Mutating a minibinder against 2,3-dihydro-2,3-dihydroxybenzoate dehydrogenase

Target sequence: MNPTYDFSGRTAFVTGAARGMGLAAATGFAEAGANVALVDRDPDELETVVARFTEAGHKAIGITCDVTEESQVKQAVERAVAEFGSLDMAFNNAGIQADATELADISLDDFDHMQSINLRGIFACMKYELIQMREQESGAIVNNSSLGGFVGVPGRATYHAAKHGVHGLTKTAGLDYAARGIRVNAVAPGIIDTPMVADMKNAEEGVIEDMMRDVPIKRLGRAEEVAAAVLWLCSDASSFVVGHVIAVDGGYVAR

Starting binder: ELSPAMREFLEEYRRLKRRAAEAAEDDDDDSRLRVSVFADSDGSVWILVAEDKDGKPVYKGFLFE

The binder has 65 residues and meets the enzyme with a helix and three strands. Its helix lies along the target's 196–211 stretch, which offers methionines and valines flanked by acidic residues. Its strands reach target Ala100, Val153, Pro154 and Arg156, and its 39–44 loop approaches target Gln97, Ile192 and Thr194.

All structures and binding effects here are predicted by computation; none is measured in a laboratory. Each mutant is made from the best binder so far, called the incumbent, and compared with it.

1. Binder Lys17 forms a salt bridge with target Asp210, and binder Tyr59 rests against target Ala100, Pro154 and Gly155. Assume K17T and Y59H are introduced: is binding predicted to drop? Result: Yes, it is predicted to drop. The mutant cannot be placed reliably on the target. Losing the charge pair or shrinking the ring could be responsible.

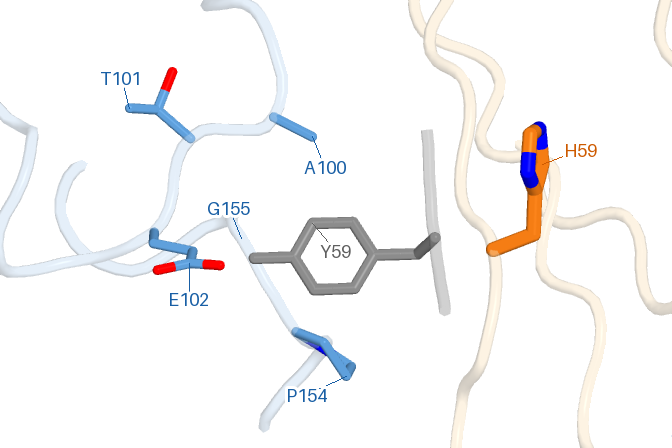
Y59H, with the mutant overlaid on the earlier pose near target Ala100, Pro154 and Gly155; in close-ups the old side chain is gray, the new one orange and target residues blue. These views use one predicted model apiece and draw its polar contacts as dashes; the text follows the consensus of the predictions, so the two can differ.

2. Binder Leu2 touches target Asp199 and Ala203. How should L2F rank against the incumbent in predicted binding? Result: Below it. No dependable pose emerges, so there are no contacts to explain why.

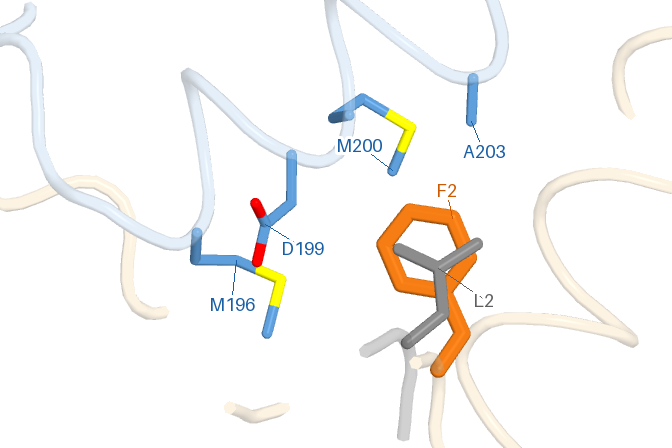
L2F beside target Asp199, Met200 and Ala203.

3. Binder Asp40 hydrogen-bonds to target Gln97 and pairs with target Arg156. Does D40W give the target a stronger predicted partner? Result: No, a weaker one, with an uncertain pose. A bulky, uncharged indole probably suits these polar neighbours poorly.

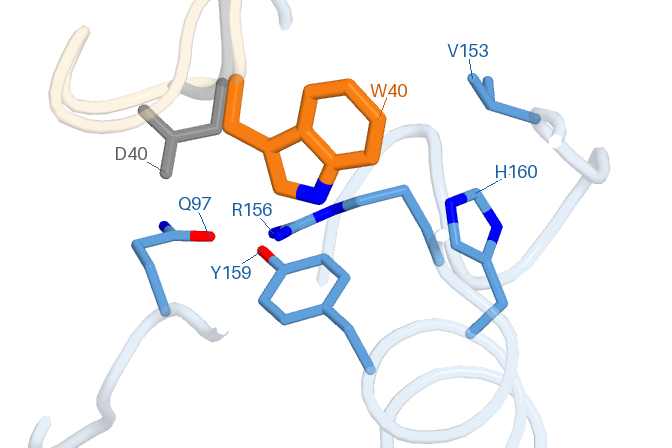
D40W near target Gln97, Arg156 and Tyr159.

4. Binder Gly43 grazes target Thr194, Met196 and Val197, while binder Lys60 has no lasting target contact. Do G43V and K60M together cost any predicted binding? Result: No, they gain some, and the mutant becomes the incumbent. Val43 sits against target Thr194 and Val197, and Met60 has no lasting contact either. Valine's packing is the visible change, but this pair cannot tell us which mutation matters.

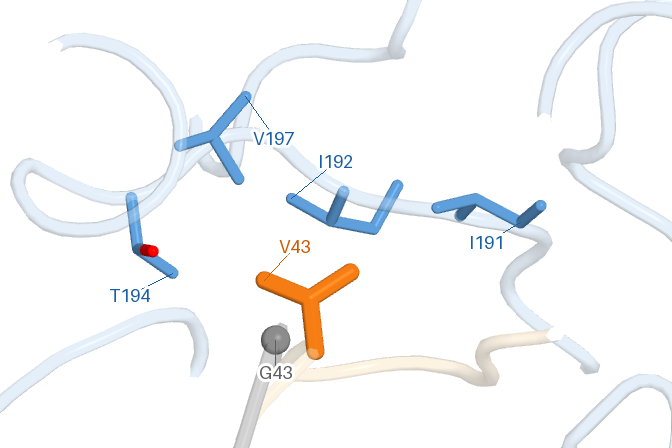
G43V beside target Ile192, Thr194 and Val197.

5. Binder Ala39 leans on target Met211, and binder Ser44 brushes target Gln97. Is predicted binding impaired by A39G with S44W? Result: Yes, it is impaired. Trp44 reaches target Arg19, Thr194 and Met196, and binder Val43 gains contacts, but Gly39 only skims target Ile191 and Met211. The lost methyl group or a looser loop may outweigh the additions.

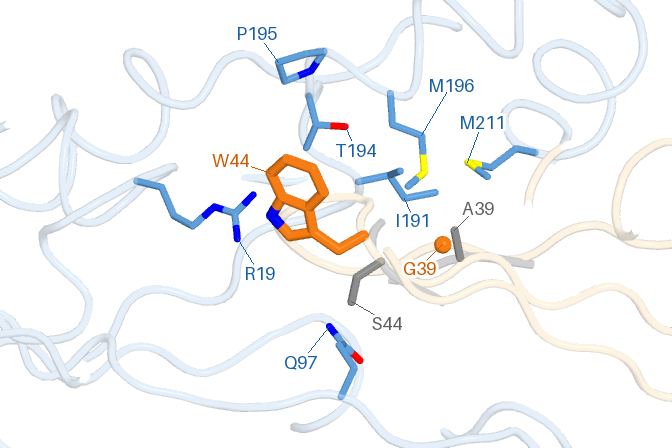
S44W and A39G among target Arg19, Thr194, Met196 and Met211.

6. Binder Val43 contacts target Thr194 and Val197. Assume V43G restores glycine, leaving Met60 in place: is binding predicted to drop? Result: No, it is predicted to stay about level, and the incumbent stands. The pose shifts: Gly43 makes only light contact, while binder Ala39 meets target Ile191 and binder Asp40 pairs with target Arg156. These may compensate. Valine looks dispensable here, which suggests that K60M contributes to the earlier gain, though its contacts do not show how.

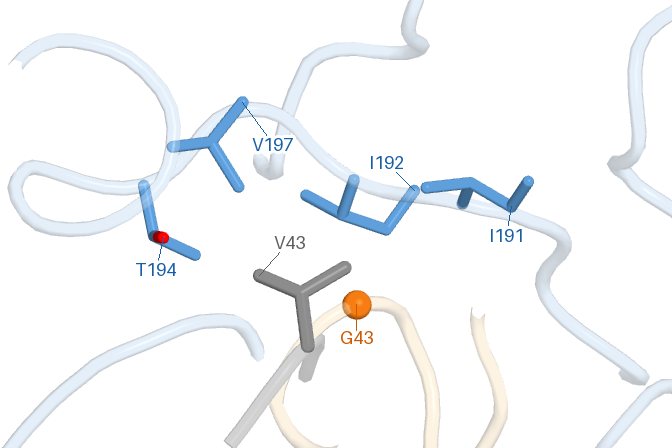
V43G near target Ile191, Thr194 and Val197.

7. Binder Tyr13 lies against target Glu204, Gly206, Val207 and Asp210, hydrogen-bonding to Asp210 and to the backbone of Gly206 and Val207. Where should Y13D rank in predicted binding? Result: Far below the incumbent, with no trustworthy pose. Aspartate probably forfeits the ring's packing and reach while bringing negative charge to an acidic patch.

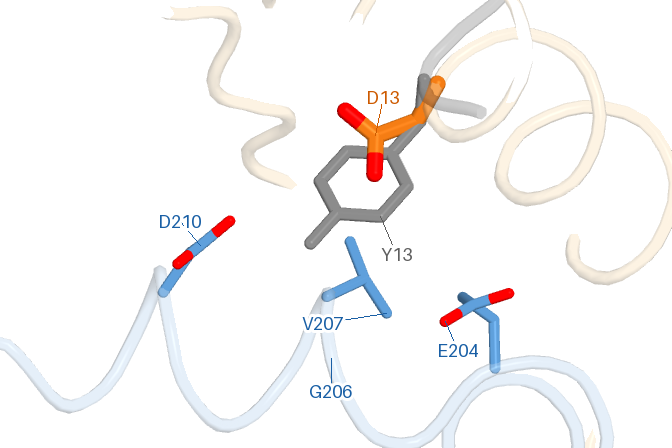
Y13D, with the mutant overlaid on the earlier pose by target Glu204, Gly206, Val207 and Asp210.

8. Binder Leu2 touches target Asp199 and Ala203, whereas binder Leu63 makes no persistent contact. Do L2I and L63F yield a stronger predicted partner? Result: No, a weaker one. Its placement is uncertain, and neither mutation can be singled out.

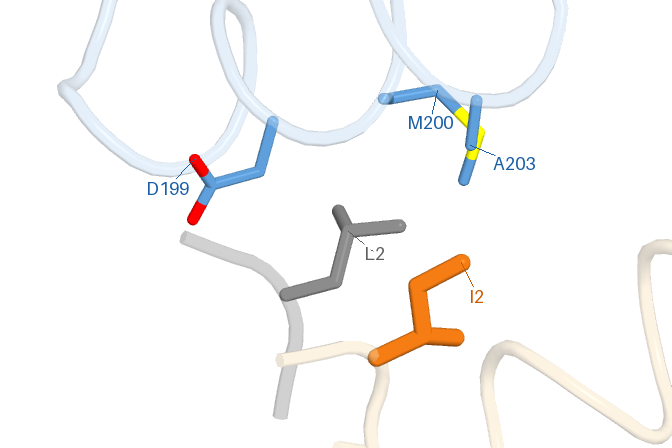
L2I beside target Asp199, Met200 and Ala203.

9. Binder Asp42 makes glancing contact with target Gln97 and Thr194. Does D42E cost any predicted binding? Result: No, it brings a large gain and becomes the incumbent. Glu42 nestles against target Gly20, Met21 and Ile192 and hydrogen-bonds to the Met21 backbone, while its own backbone bonds to target Gln97. Binder Asp40 also gains hydrogen bonds to the backbone of target Leu147 and Gly148. The extra methylene apparently lets the carboxylate reach a backbone partner and helps seat the whole loop.

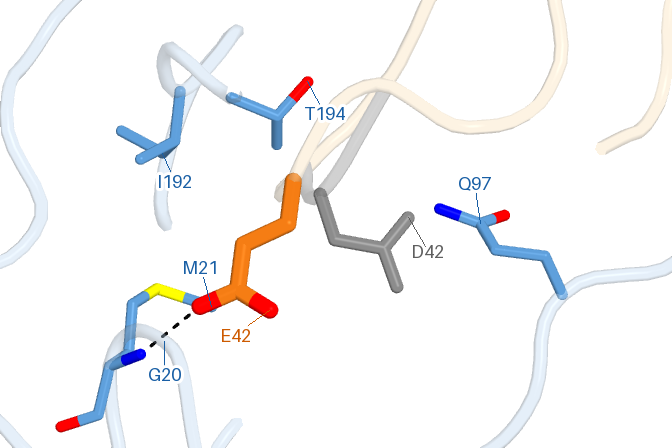
D42E among target Gly20, Met21, Gln97 and Ile192.

10. Binder Leu2 touches target Ala203, binder Phe38 covers target Val153 and Pro154, and binder Trp46 sits among target Met196, Val197, Met200, Val207, Ile208 and Met211. Is predicted binding impaired by L2F, F38Y and W46F together? Result: Not at all; it is enhanced, and all three carry forward. The new residues keep the same partners, except that Phe46 gives up target Val197. Binder Glu42 gains target Thr194, while binder Ser36 loses its hydrogen bond to target Arg213. A smaller ring may fit the hydrophobic pocket better, but no mutation is isolated, and L2F alone fares worse in the starting design.

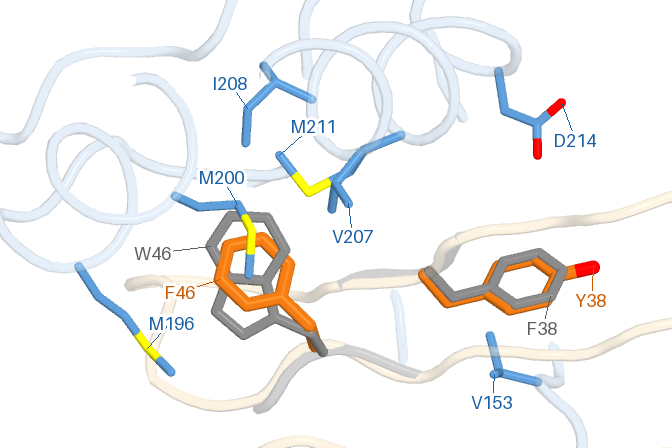
W46F and F38Y with target Val153, Met200, Val207, Ile208 and Met211.

11. Binder Phe62 lies against target Asp99 and Ala100. Assume F62R is introduced: is binding predicted to drop? Result: Yes, a drop is predicted. Arg62 keeps both neighbours and forms a salt bridge with target Asp99, and binder Ser36 regains its hydrogen bond. However, binder Glu42 loses target Thr194 and binder Phe64 loses target Gln97. The charge pair seems a poor trade for the ring's fit.

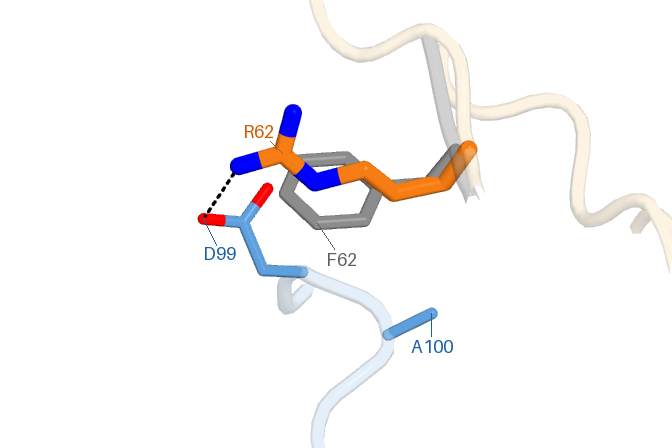
F62R beside target Asp99 and Ala100.

12. Binder Val43 now hydrogen-bonds through its backbone to target Ile192 and Thr194 and touches target Val197. How should V43Y rank in predicted binding? Result: Far below the incumbent. Tyr43 lies elsewhere, bonding to target Arg19 and contacting target Ile96 and Gln97. Binder Asp40 trades its bonds to target Ser146 and Leu147 for others. A position that accepts glycine or valine probably lacks room for this ring, which displaces the loop.

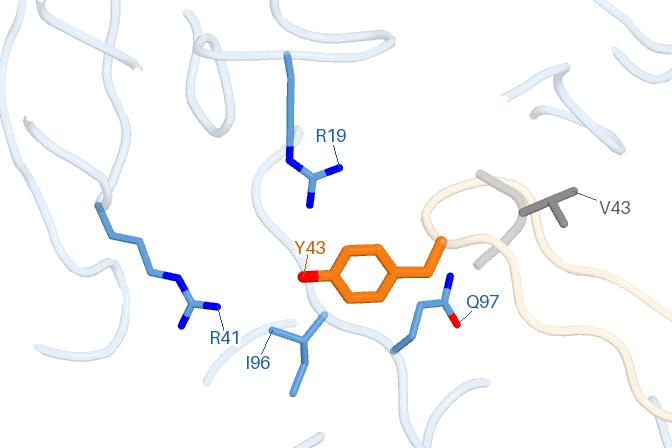
V43Y, with the old binder overlaid on the new pose near target Arg19, Ile96 and Gln97.

13. Binder Ala39 contacts target Met211, binder Val45 contacts target Gln97, and binder Glu65 just reaches target Met196. Do A39L, V45P and E65K make a stronger predicted partner? Result: No, a much weaker one, without a reliable pose. Proline may disrupt the strand and leucine may crowd the loop, but the three effects cannot be separated.

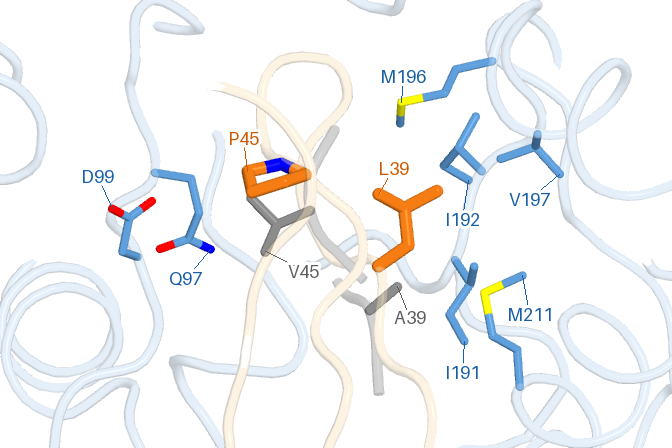
A39L and V45P near target Gln97, Ile191 and Met211.

14. Binder Leu10 rests on target Met200 and Glu204, and binder Ser41 makes backbone-to-backbone hydrogen bonds with target Gly190 and Ile192. Do L10F and S41K cost any predicted binding? Result: Yes, a great deal. Phe10 adds target Ala203 and Val207. Lys41 keeps the backbone bonds and extends to target Met21, Ser146 and Pro189, but comes close to target Lys163. Binder Phe9, Arg14 and Asp40 each lose an interaction. Repulsion between the lysines is a plausible cause, though crowding by Phe10 could contribute.

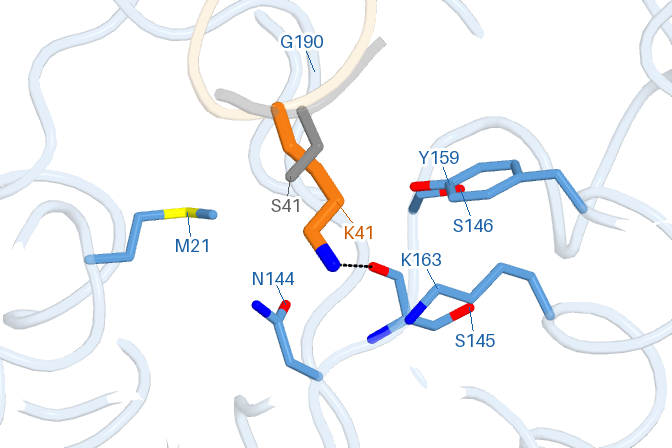
S41K among target Met21, Ser146, Lys163 and Gly190.

15. Binder Arg14 bonds to the backbone of target Ala203 and pairs with target Glu204, while binder Leu63 now touches target Met196. Is predicted binding impaired by R14K with L63S? Result: Yes, it is impaired. Lys14 hardly reaches target Glu204, Ser63 has no stable contact, and binder Met60, Phe62 and Phe64 each lose a partner. Lysine's shorter reach and a loosened third strand could both matter.

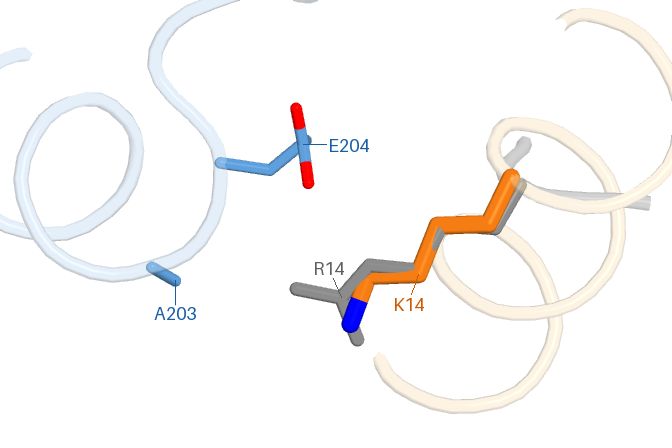
R14K beside target Ala203 and Glu204.

16. Binder Tyr38 covers target Val153 and Pro154, and binder Val45 touches target Gln97. Assume Y38R and V45L are introduced: is binding predicted to drop? Result: Yes, it is predicted to drop sharply. Arg38 only brushes target Pro154 and Asp214, and Leu45 meets target Arg156 instead. Binder Asp40 and Glu42 lose hydrogen bonds. Uncovering the nonpolar patch or enlarging position 45 may unsettle the loop between them.

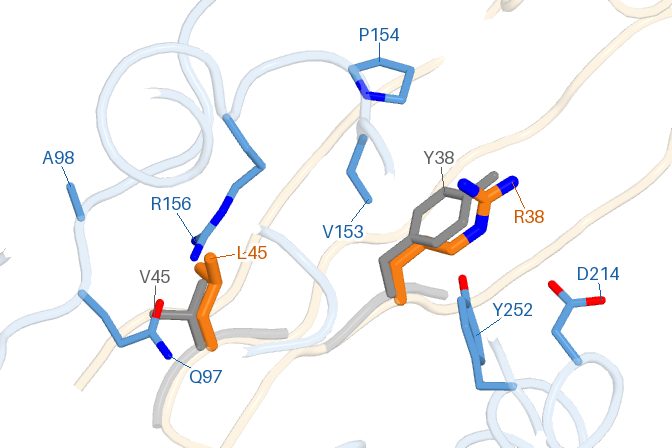
Y38R and V45L among target Gln97, Val153, Pro154, Arg156 and Asp214.

17. Binder Leu63 contacts target Met196. Where should L63A rank in predicted binding? Result: Below the incumbent. Ala63 loses that contact and binder Phe64 loses target Ala98, although binder Met6 and Glu65 now reach target Met196. As with serine, a short side chain seems unable to replace leucine's packing.

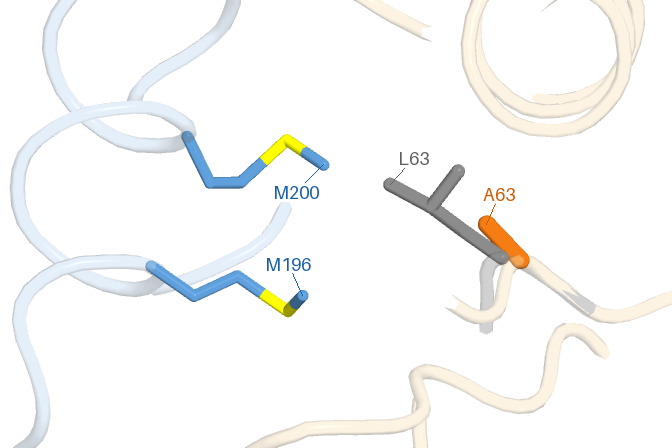
L63A near target Met196 and Met200.

18. Binder Tyr13 contacts and hydrogen-bonds to the target's 204–210 segment, binder Val35 bonds through its backbone to target Arg213, and binder Phe64 lies along target Gln97, Ala98 and Asp99. Do Y13K, V35S and F64Y give a stronger predicted partner? Result: No, a far weaker one, which cannot be placed with confidence. Since Y13D alone is also very costly, losing the tyrosine is the leading suspect, though the other mutations may share the blame.

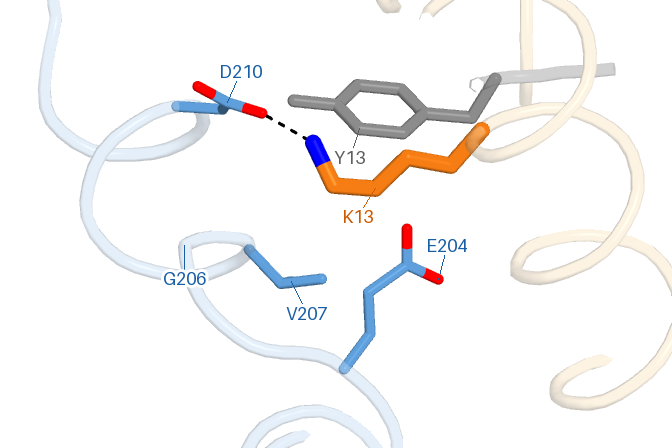
Y13K beside target Glu204, Gly206, Val207 and Asp210.

The best design overall is mutant 10, which carries L2F, F38Y, D42E, G43V, W46F and K60M. It has a confidently modelled interface and is predicted to bind far better than the start. Its Met60 now covers target Ala100, Pro154 and Gly155, the patch that binder Tyr59 initially occupies.

Final binder: EFSPAMREFLEEYRRLKRRAAEAAEDDDDDSRLRVSVYADSEVSVFILVAEDKDGKPVYMGFLFE

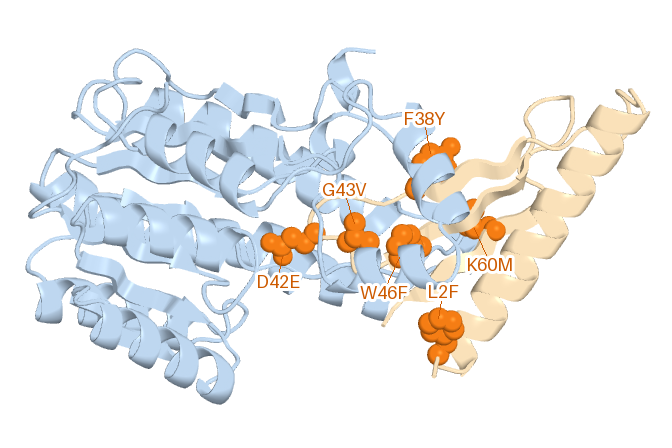
The whole final complex, with the target pale blue, the binder pale orange and side chains that differ from the start shown as orange spheres.

For this target, the predictions favor a compact, acidic binder loop that hydrogen-bonds to the target's backbone. Glutamate at binder position 42, reaching target Met21, is the clearest single gain. Beside it they favor aspartate at 40, small residues at 39 and 41, and valine or glycine at 43.

Around the loop, they favor nonpolar cover: binder Phe46 among the target's methionines, Leu63 on target Met196, an aromatic ring at 38 over target Val153 and Pro154, and Phe62 against target Asp99 and Ala100. On the binder helix they favor Tyr13, with Arg14 and Lys17 facing target Glu204 and Asp210. Support for positions 14, 17, 38, 39, 41 and 46 comes only from combined mutations.

The predictions disfavor large rings at binder positions 40 and 43, a charged replacement for Tyr13 or Phe62, a short side chain at 63, and probably positive charge near target Lys163. Added contacts are not enough when they come at the expense of those that hold the loop in place.